A binder for a small helical protein has to bury enough side-chain surface to hold on, while giving the polar and charged groups it covers a partner to replace the water they lose. That is the problem here, where the site mixes acidic, basic and aliphatic residues on helices and their adjoining loops. The target is an ANTAR domain-containing protein from Arthrobacter sp. ISL-28, possibly a single domain of it, and the binder is a 120-residue nanobody.

Target sequence: MELFAAQAAIFISNAQARESAQQLSGTLREALSNREVIAAGRGVLMERHGIDEETAMQQLMTESRRARKPLREVSAAIVDSALRTGG

Starting nanobody: DVQLVESGGGLVQPGGSLRLSCAASGDIGKILEMGWYRQAPGKQRELVATILNKDIIIYADSVKGRFTISRDNAKNTVYLQMNSLRPEDTAVYYCNADVARSRSSIEEYWGQGTLVTVSS

Co-folded model of the target and the binder:
């Protein structure tokens, strides 16, 4: 009884530690992924519209403000569209 | 310069439908994006829908499922199909276009607006 309870407590503690580590890794991946998606969306605008990097970034920020959506969401929509038409 | 001319506004009963059109003419260049905005009395102008390169579409939450934006790039024309209209959709609807003039220059153009009134 006591040994089984101790083993269960160790297992629960290990599962909680793994979940916390996974949450931290997911947060870091999400932050890096957001930068990559924004850069990709900027690149799509640069290529499709013949505009430079700064102007493409300004356009992304304008779209984000107009739609009242996070910059990453607007960028993701642009990338998704490019993958479908480019594919 | 680019001229944007809206059409299709009018008076309609609640639950009704209207189709707005906006044709771009003049020194068109490369039109990146066209869209529709609206301004109700006493309110700020707000986005209704935009369409970038005919397939990237963003809607305001208040119109999703009721309004559909589309674009004919050959005619440089954007459309807004408005279904299930409500009194709160009453506003002046403005057409907007972003035009690339160079690698570092995007110019924004607006139409004069078309009035949509939803009332019994």
């Amino acid at each position: 009884m006591e040994l089984f309870a101790a083993q269960a407590a160790i297992f629960i503690s290990n599962a909680q530690a793994r979940e916390s580590a996974q949450q931290l890794s997911g947060t870091l991946r999400e932050a890096l992924s957001n930068r990559e998606v924004i850069a990709a969306g900027r690149g799509v605008l640069m290529e499709r519209h013949g505009i430079d990097e700064e102007t493409a970034m300004q356009q992304l920020m304008t779209e984000s403000r107009r739609a009242r959506k996070p910059l990453r969401e607007v960028s993701a929509a642009i990338v998704d569209s490019a993958l479908r038409t480019g594919g | 310069d680019v001229q944007l001319v809206e059409s299709g506004g009018g008076l309609v009963q609640p639950g009704g439908s209207l189709r707005l059109s906006c044709a771009a003419s003049g020194d068109i260049g490369k039109i990146l994006e066209m869209g529709w905005y609206r301004q109700a009395p006493g309110k700020q102008r707000e986005l209704v829908a935009t369409i970038l390169n005919k397939d990237i579409i963003i809607y305001a939450d208040s119109v999703k499922g009721r309004f559909t934006i589309s674009r004919d790039n050959a005619k440089n024309t954007v459309y807004l199909q408005m279904n299930s209209l409500r009194p709160e959709d009453t506003a002046v609807y403005y057409c907007n276009a972003d035009v690339a003039r160079s690698r570092s220059s995007i110019e924004e153009y607006w139409g004069q607006g078309t009035l949509v009134t939803v009332s019994s």

All structures and effects below are computed, with outcomes judged from interface scores rather than experiments. Numbering is sequential along each chain, not an antibody scheme. Each design is built on the running best and compared with it, beginning with the starting nanobody, which the prediction cannot place reliably on the target.

## Design 1: N96W

Binder N96, at the base of CDR3, becomes a bulky aromatic. Without a trustworthy starting pose, the asparagine has no assignable contacts. The predicted effect is negative. The variant's placement is just as uncertain, so there is no structural explanation to offer.

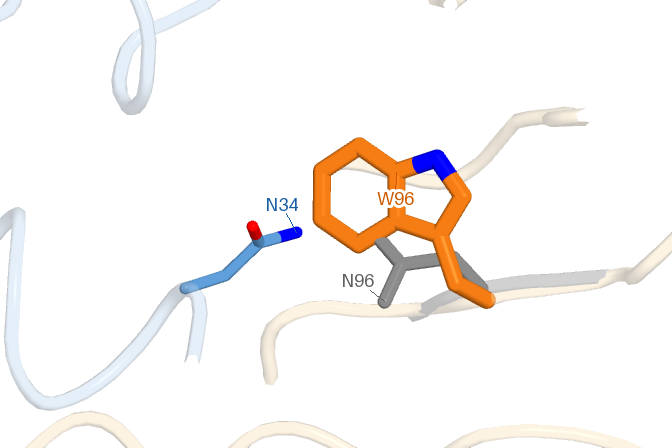
N96W near target N34, with the old binder laid onto the new pose; the old side chain is gray, the new one orange and the target's residues blue. The close-ups each come from a single predicted structure, whose polar contacts are dashed; the discussion ignores those that don't recur across predictions.

## Design 2: I58G

This removes the side chain of binder I58 in CDR2, whose contacts are likewise unknown. The result is a poorer predicted binder, still without a settled pose. Glycine gives up hydrophobic surface and loosens the backbone, but either explanation would be a guess.

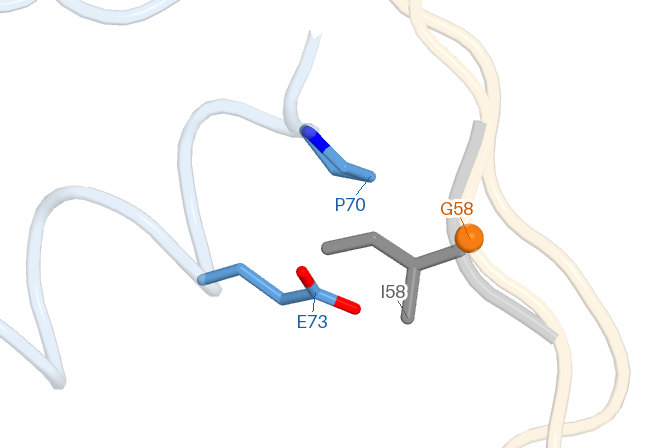
I58G near target P70 and E73, with the old binder laid onto the new pose.

## Design 3: L52Y

Binder L52 in CDR2, also without known partners, becomes tyrosine. The substitution is expected to enhance affinity, and it becomes the running best.

A defined complex now appears. Y52 lies against target L45, H49, Q59 and E63, and hydrogen-bonds to the last two. Tyrosine probably suits this mixed patch because its ring covers nonpolar surface while its hydroxyl satisfies polar neighbors.

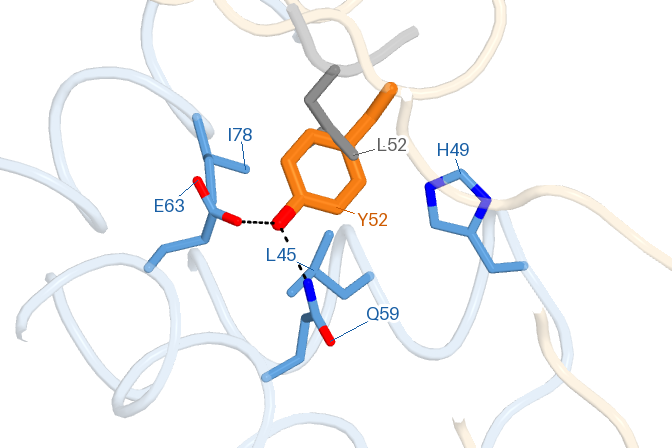
L52Y with target L45, H49, Q59, E63 and I78.

## Design 4: Y52G/I57V/I106L

The binder's new tyrosine is cut back to glycine, alongside two conservative substitutions. I57 in CDR2 has a backbone hydrogen bond to target S81, and I106 in CDR3 rests on target T55 and Q59. This design is far inferior by the score, and the pose dissolves. Losing the tyrosine that established it is the likeliest cause, though the other substitutions may contribute.

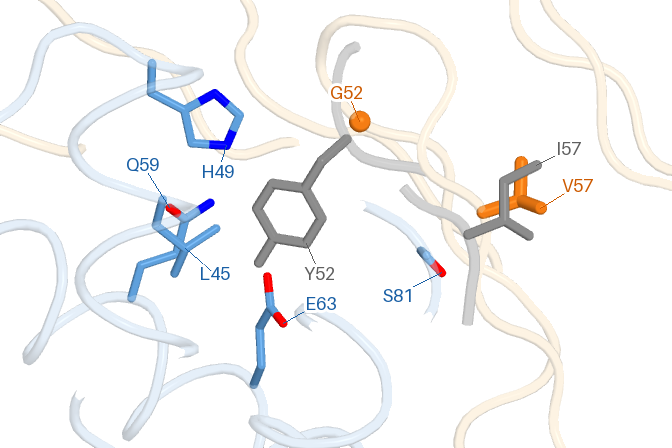
Y52G and I57V with target L45, H49, Q59, E63 and S81.

## Design 5: K30D

Binder K30 in CDR1 leans on target H49 and hydrogen-bonds to its backbone. Swapping it for aspartate has a strongly negative predicted effect, leaving no dependable placement. A short carboxylate cannot donate a hydrogen bond to a backbone carbonyl as lysine can, and in this background nothing seems to compensate.

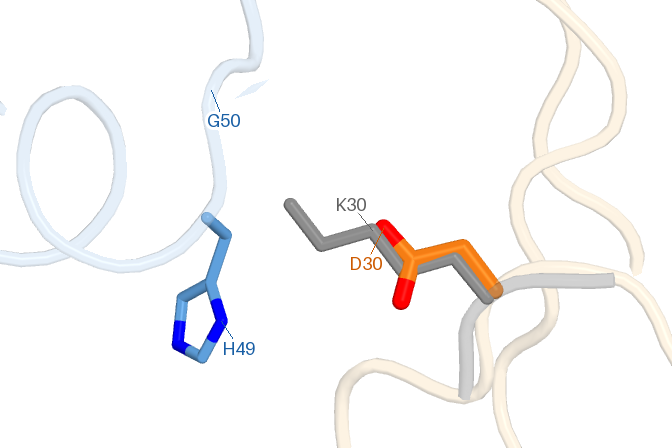
K30D beside target H49 and G50, with the variant laid onto the earlier pose.

## Design 6: S102M/R103N

In CDR3, binder S102 only grazes target I51, while R103 makes a backbone-to-backbone hydrogen bond with target D52 and another backbone hydrogen bond to T55. The double substitution is a much poorer predicted binder and cannot be docked with confidence. Asparagine could in principle keep those backbone bonds, so the contacts do not explain the loss; a change in loop shape is one possibility.

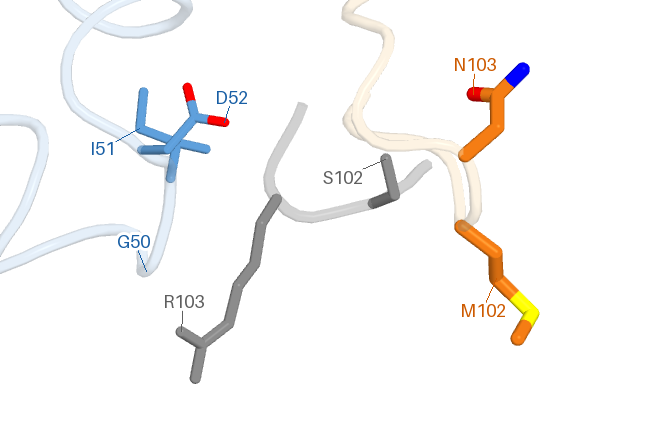
R103N and S102M near target G50, I51 and D52, with the variant laid onto the earlier pose.

## Design 7: K30D/N53D

Binder K30, on target H49, again becomes aspartate, now together with CDR2 N53, which just brushes the same histidine. The predicted effect is positive, and both substitutions join Y52 in the running best.

Both aspartates hydrogen-bond to H49, and D53 forms a salt bridge with target R48. The pose shifts: binder I58 gains contact with target E63 and K69, Y52 leaves H49, and the backbone hydrogen bonds from binder R45 and I57 to target R68 and S81, respectively, disappear. Since K30D alone scored badly, N53D makes the difference, plausibly by pairing with the arginine. Whether D30 helps or is merely tolerated remains open.

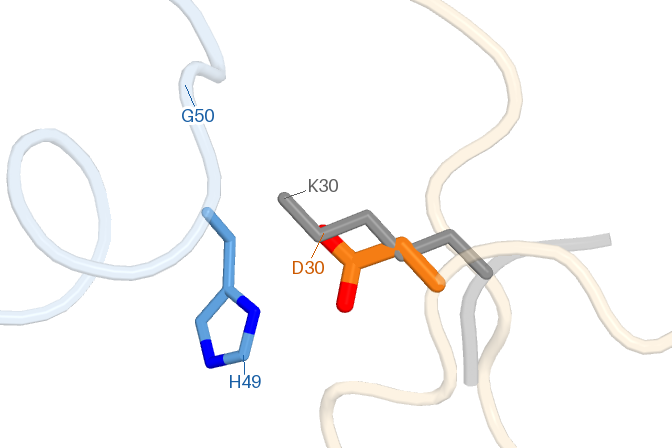
K30D with target H49 and G50.

## Design 8: D30E/D55H/I58Y

Binder D30 hydrogen-bonds to target H49. In CDR2, D55 pairs with target R48 and touches T85, while I58 sits against target E63, K69 and V74. Replacing all three is expected to reduce affinity sharply, and the binder's position becomes uncertain. Histidine removes a charge facing arginine and tyrosine may crowd the helix, but the causes cannot be separated.

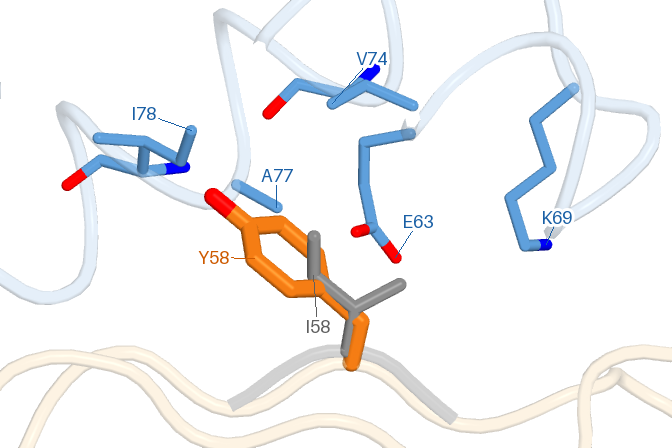
I58Y among target E63, K69, V74, A77 and I78, with the variant laid onto the earlier pose.

## Design 9: D55Q/I58W

Here binder D55, the partner of target R48, becomes a neutral amide, and I58, against target E63, K69 and V74, grows into tryptophan. By the score the design is far inferior, with no reliable complex. It shares two features with design 8, a lost acid and an added aromatic, and either could be responsible.

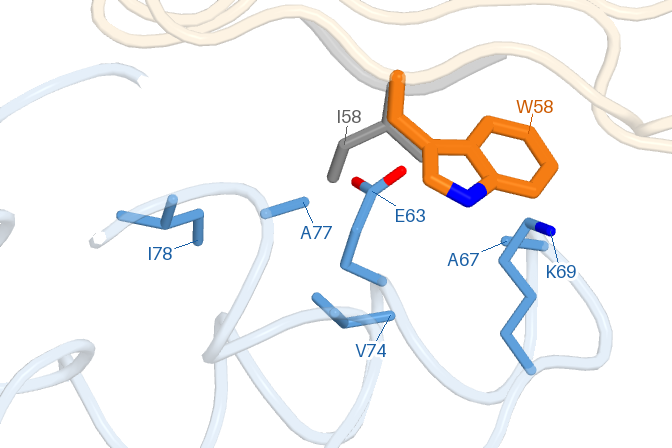
I58W among target E63, A67, K69, V74, A77 and I78, with the variant laid onto the earlier pose.

## Design 10: I56V/S104N

Binder I56 in CDR2 nestles against target R48, I78 and S81, and S104 in CDR3 has a backbone hydrogen bond to target T55. Predicted binding is essentially unchanged, so the running best stays.

V56 contacts target A77 and I78, while N104 only skims D52 and T55. Binder Y52 loses its hydrogen bond to target Q59, and binder D55 loses both R48 and T85. Apparently a smaller aliphatic residue can still cover I78, and that particular salt bridge is dispensable.

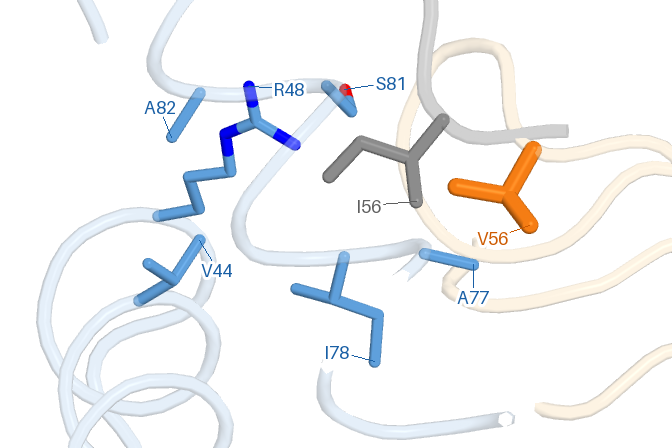
I56V with target V44, R48, A77, I78, S81 and A82.

## Design 11: Y52R/D55H

Binder Y52 covers target L45, Q59 and E63, hydrogen-bonding to the latter two, and D55 engages target R48 and T85. With both replaced, the predicted effect is strongly negative and no clear pose survives. Arginine might have paired with E63, but the substitutions also make CDR2 more positive near target R48, which is probably unfavorable.

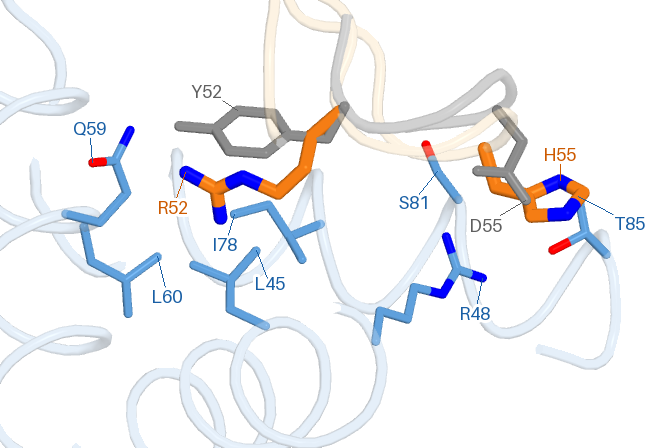
Y52R and D55H near target L45, R48, Q59, I78 and T85, with the variant laid onto the earlier pose.

## Design 12: S104T

This adds a methyl group to binder S104, which has a backbone hydrogen bond to target T55. The variant is a far poorer predicted binder and loses its defined placement. The contacts do not account for so large an effect. Since asparagine was tolerated in design 10, branching next to the backbone may be the problem.

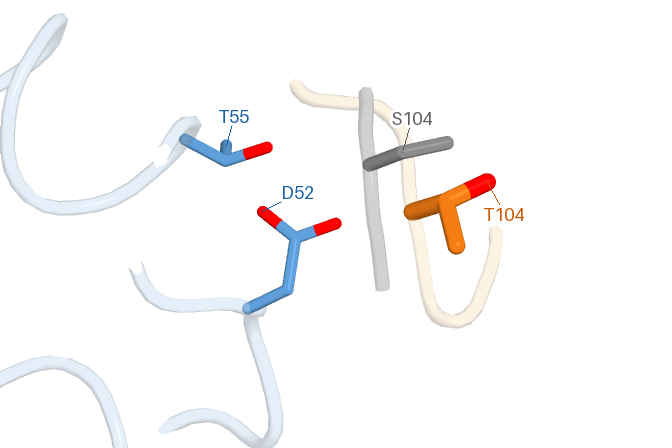
S104T beside target D52 and T55, with the variant laid onto the earlier pose.

## Design 13: N96E/S105K

These CDR3 residues make only glancing contacts, binder N96 with target R66 and S105 with target T55. The pair is superior by the score, and both enter the running best.

E96 forms a salt bridge with R66, while K105 remains marginal to T55. The new charge pair is the natural explanation, although neither substitution is tested alone.

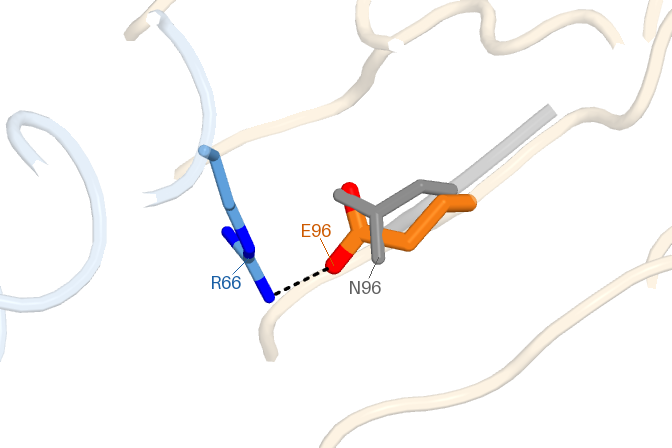
N96E with target R66.

## Design 14: D55Q/R103L

Binder D55 now pairs with target R48, touches T85 and hydrogen-bonds to it, and has backbone hydrogen bonds to S81 and R84. Binder R103 keeps its backbone links to target D52 and T55. Making both neutral is expected to reduce affinity greatly, and the docking becomes unreliable. Every design replacing either residue has fared badly, though always with other substitutions present.

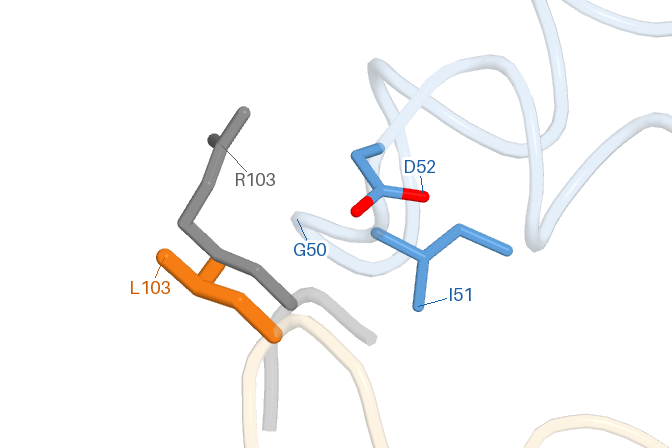
R103L near target G50, I51 and D52, with the variant laid onto the earlier pose.

## Design 15: Y52L/E96N/S104R

Two binder positions revert: Y52, which contacts target L45, Q59 and E63, and E96, which pairs with target R66. S104, now only lightly touching target D52 and T55, becomes arginine. This is a better predicted binder, and all three substitutions pass into the running best.

R104 forms a salt bridge with target D52 and a backbone hydrogen bond to T55. L52 settles against target E63 and I78, and N96 hardly reaches R66. Elsewhere, binder E33 gains a hydrogen bond to target Q59, D55 switches from R48 to R84, and I58 meets R66, while framework Y37 and L47 lose packing against R66 and A67, respectively. The new arginine may anchor an adjusted pose that no longer needs the tyrosine, but its share is not isolated.

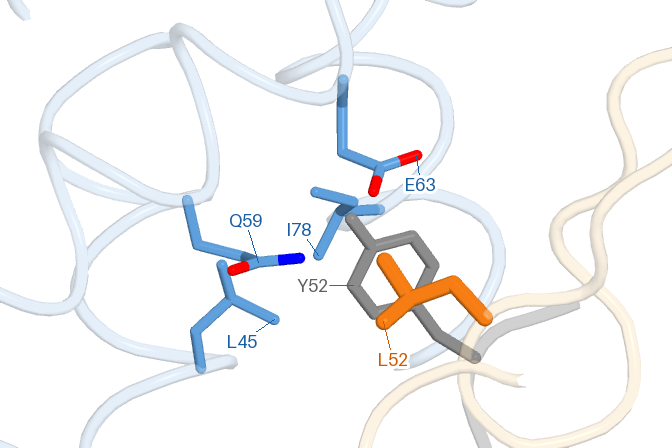
Y52L with target L45, Q59, E63 and I78.

## Design 16: E33D/L52Y

Binder E33 in CDR1 hydrogen-bonds to target Q59 and pairs with R66, despite lying near the like-charged E63. It is shortened to aspartate, while L52, against target E63 and I78, returns to tyrosine. The predicted effect is strongly negative.

A pose persists, but D33 loses both favorable interactions and keeps the repulsion. Y52 now lies on target L45, R48 and H49, hydrogen-bonding to H49, while binder D53 loses its own bond to that histidine. Binder L32 gains contact with Q59. Insufficient reach at position 33 and competition for H49 are both plausible causes.

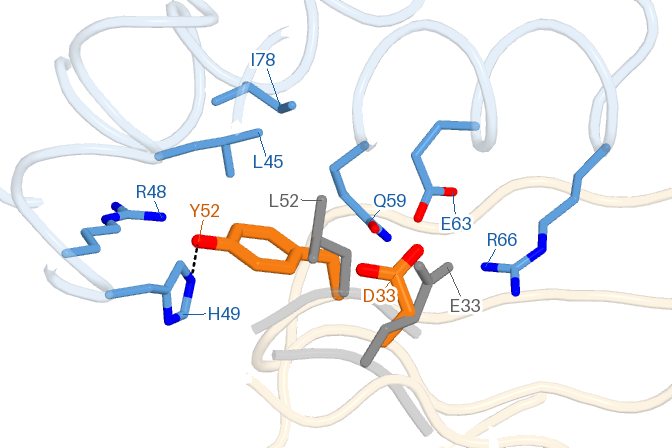
L52Y and E33D with target L45, R48, H49, Q59, E63, R66 and I78.

## What the target wants

The best design overall is design 15, which carries K30D/N53D/S104R/S105K relative to the start. It is a far better predicted binder, with a confidently modelled interface.

Final nanobody: DVQLVESGGGLVQPGGSLRLSCAASGDIGDILEMGWYRQAPGKQRELVATILDKDIIIYADSVKGRFTISRDNAKNTVYLQMNSLRPEDTAVYYCNADVARSRRKIEEYWGQGTLVTVSS

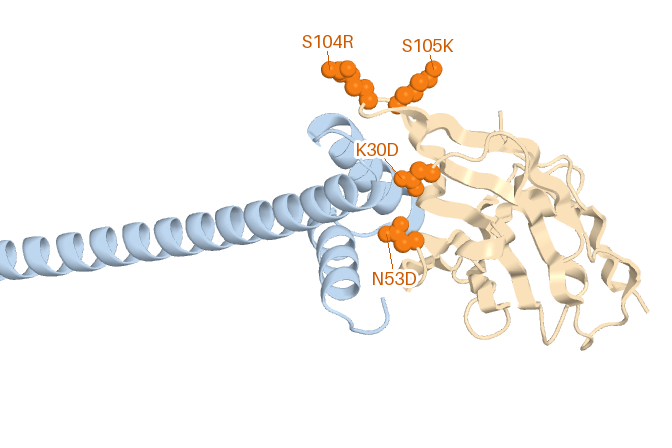
The final complex, with the target pale blue, the binder pale orange and the side chains that differ from the start as orange spheres.

The predictions favor well-placed charges around a modest hydrophobic patch. On the binder, acids at 53 and 55 meet target R48 and R84, while D30 and D53 hydrogen-bond to H49. Binder E33, D98 and E108 pair with target R66, which may explain why an acid at 96 is optional. CDR3 holds target D52 and T55 through backbone hydrogen bonds and an arginine at 104.

Aliphatic side chains supply much of the packing: binder L52 and I56 on target I78, I58 on R66 and A67, and I106 on T55 and Q59. Position 52 depends on context, since tyrosine establishes the first pose but leucine occupies the best one.

The predictions argue against threonine at binder position 104, and against aspartate at 30 without its companion at 53. Less certainly, because these substitutions came in combinations, they disfavor removing the acid at 55, replacing R103, shortening E33, putting glycine or arginine at 52, and placing a large aromatic at 58.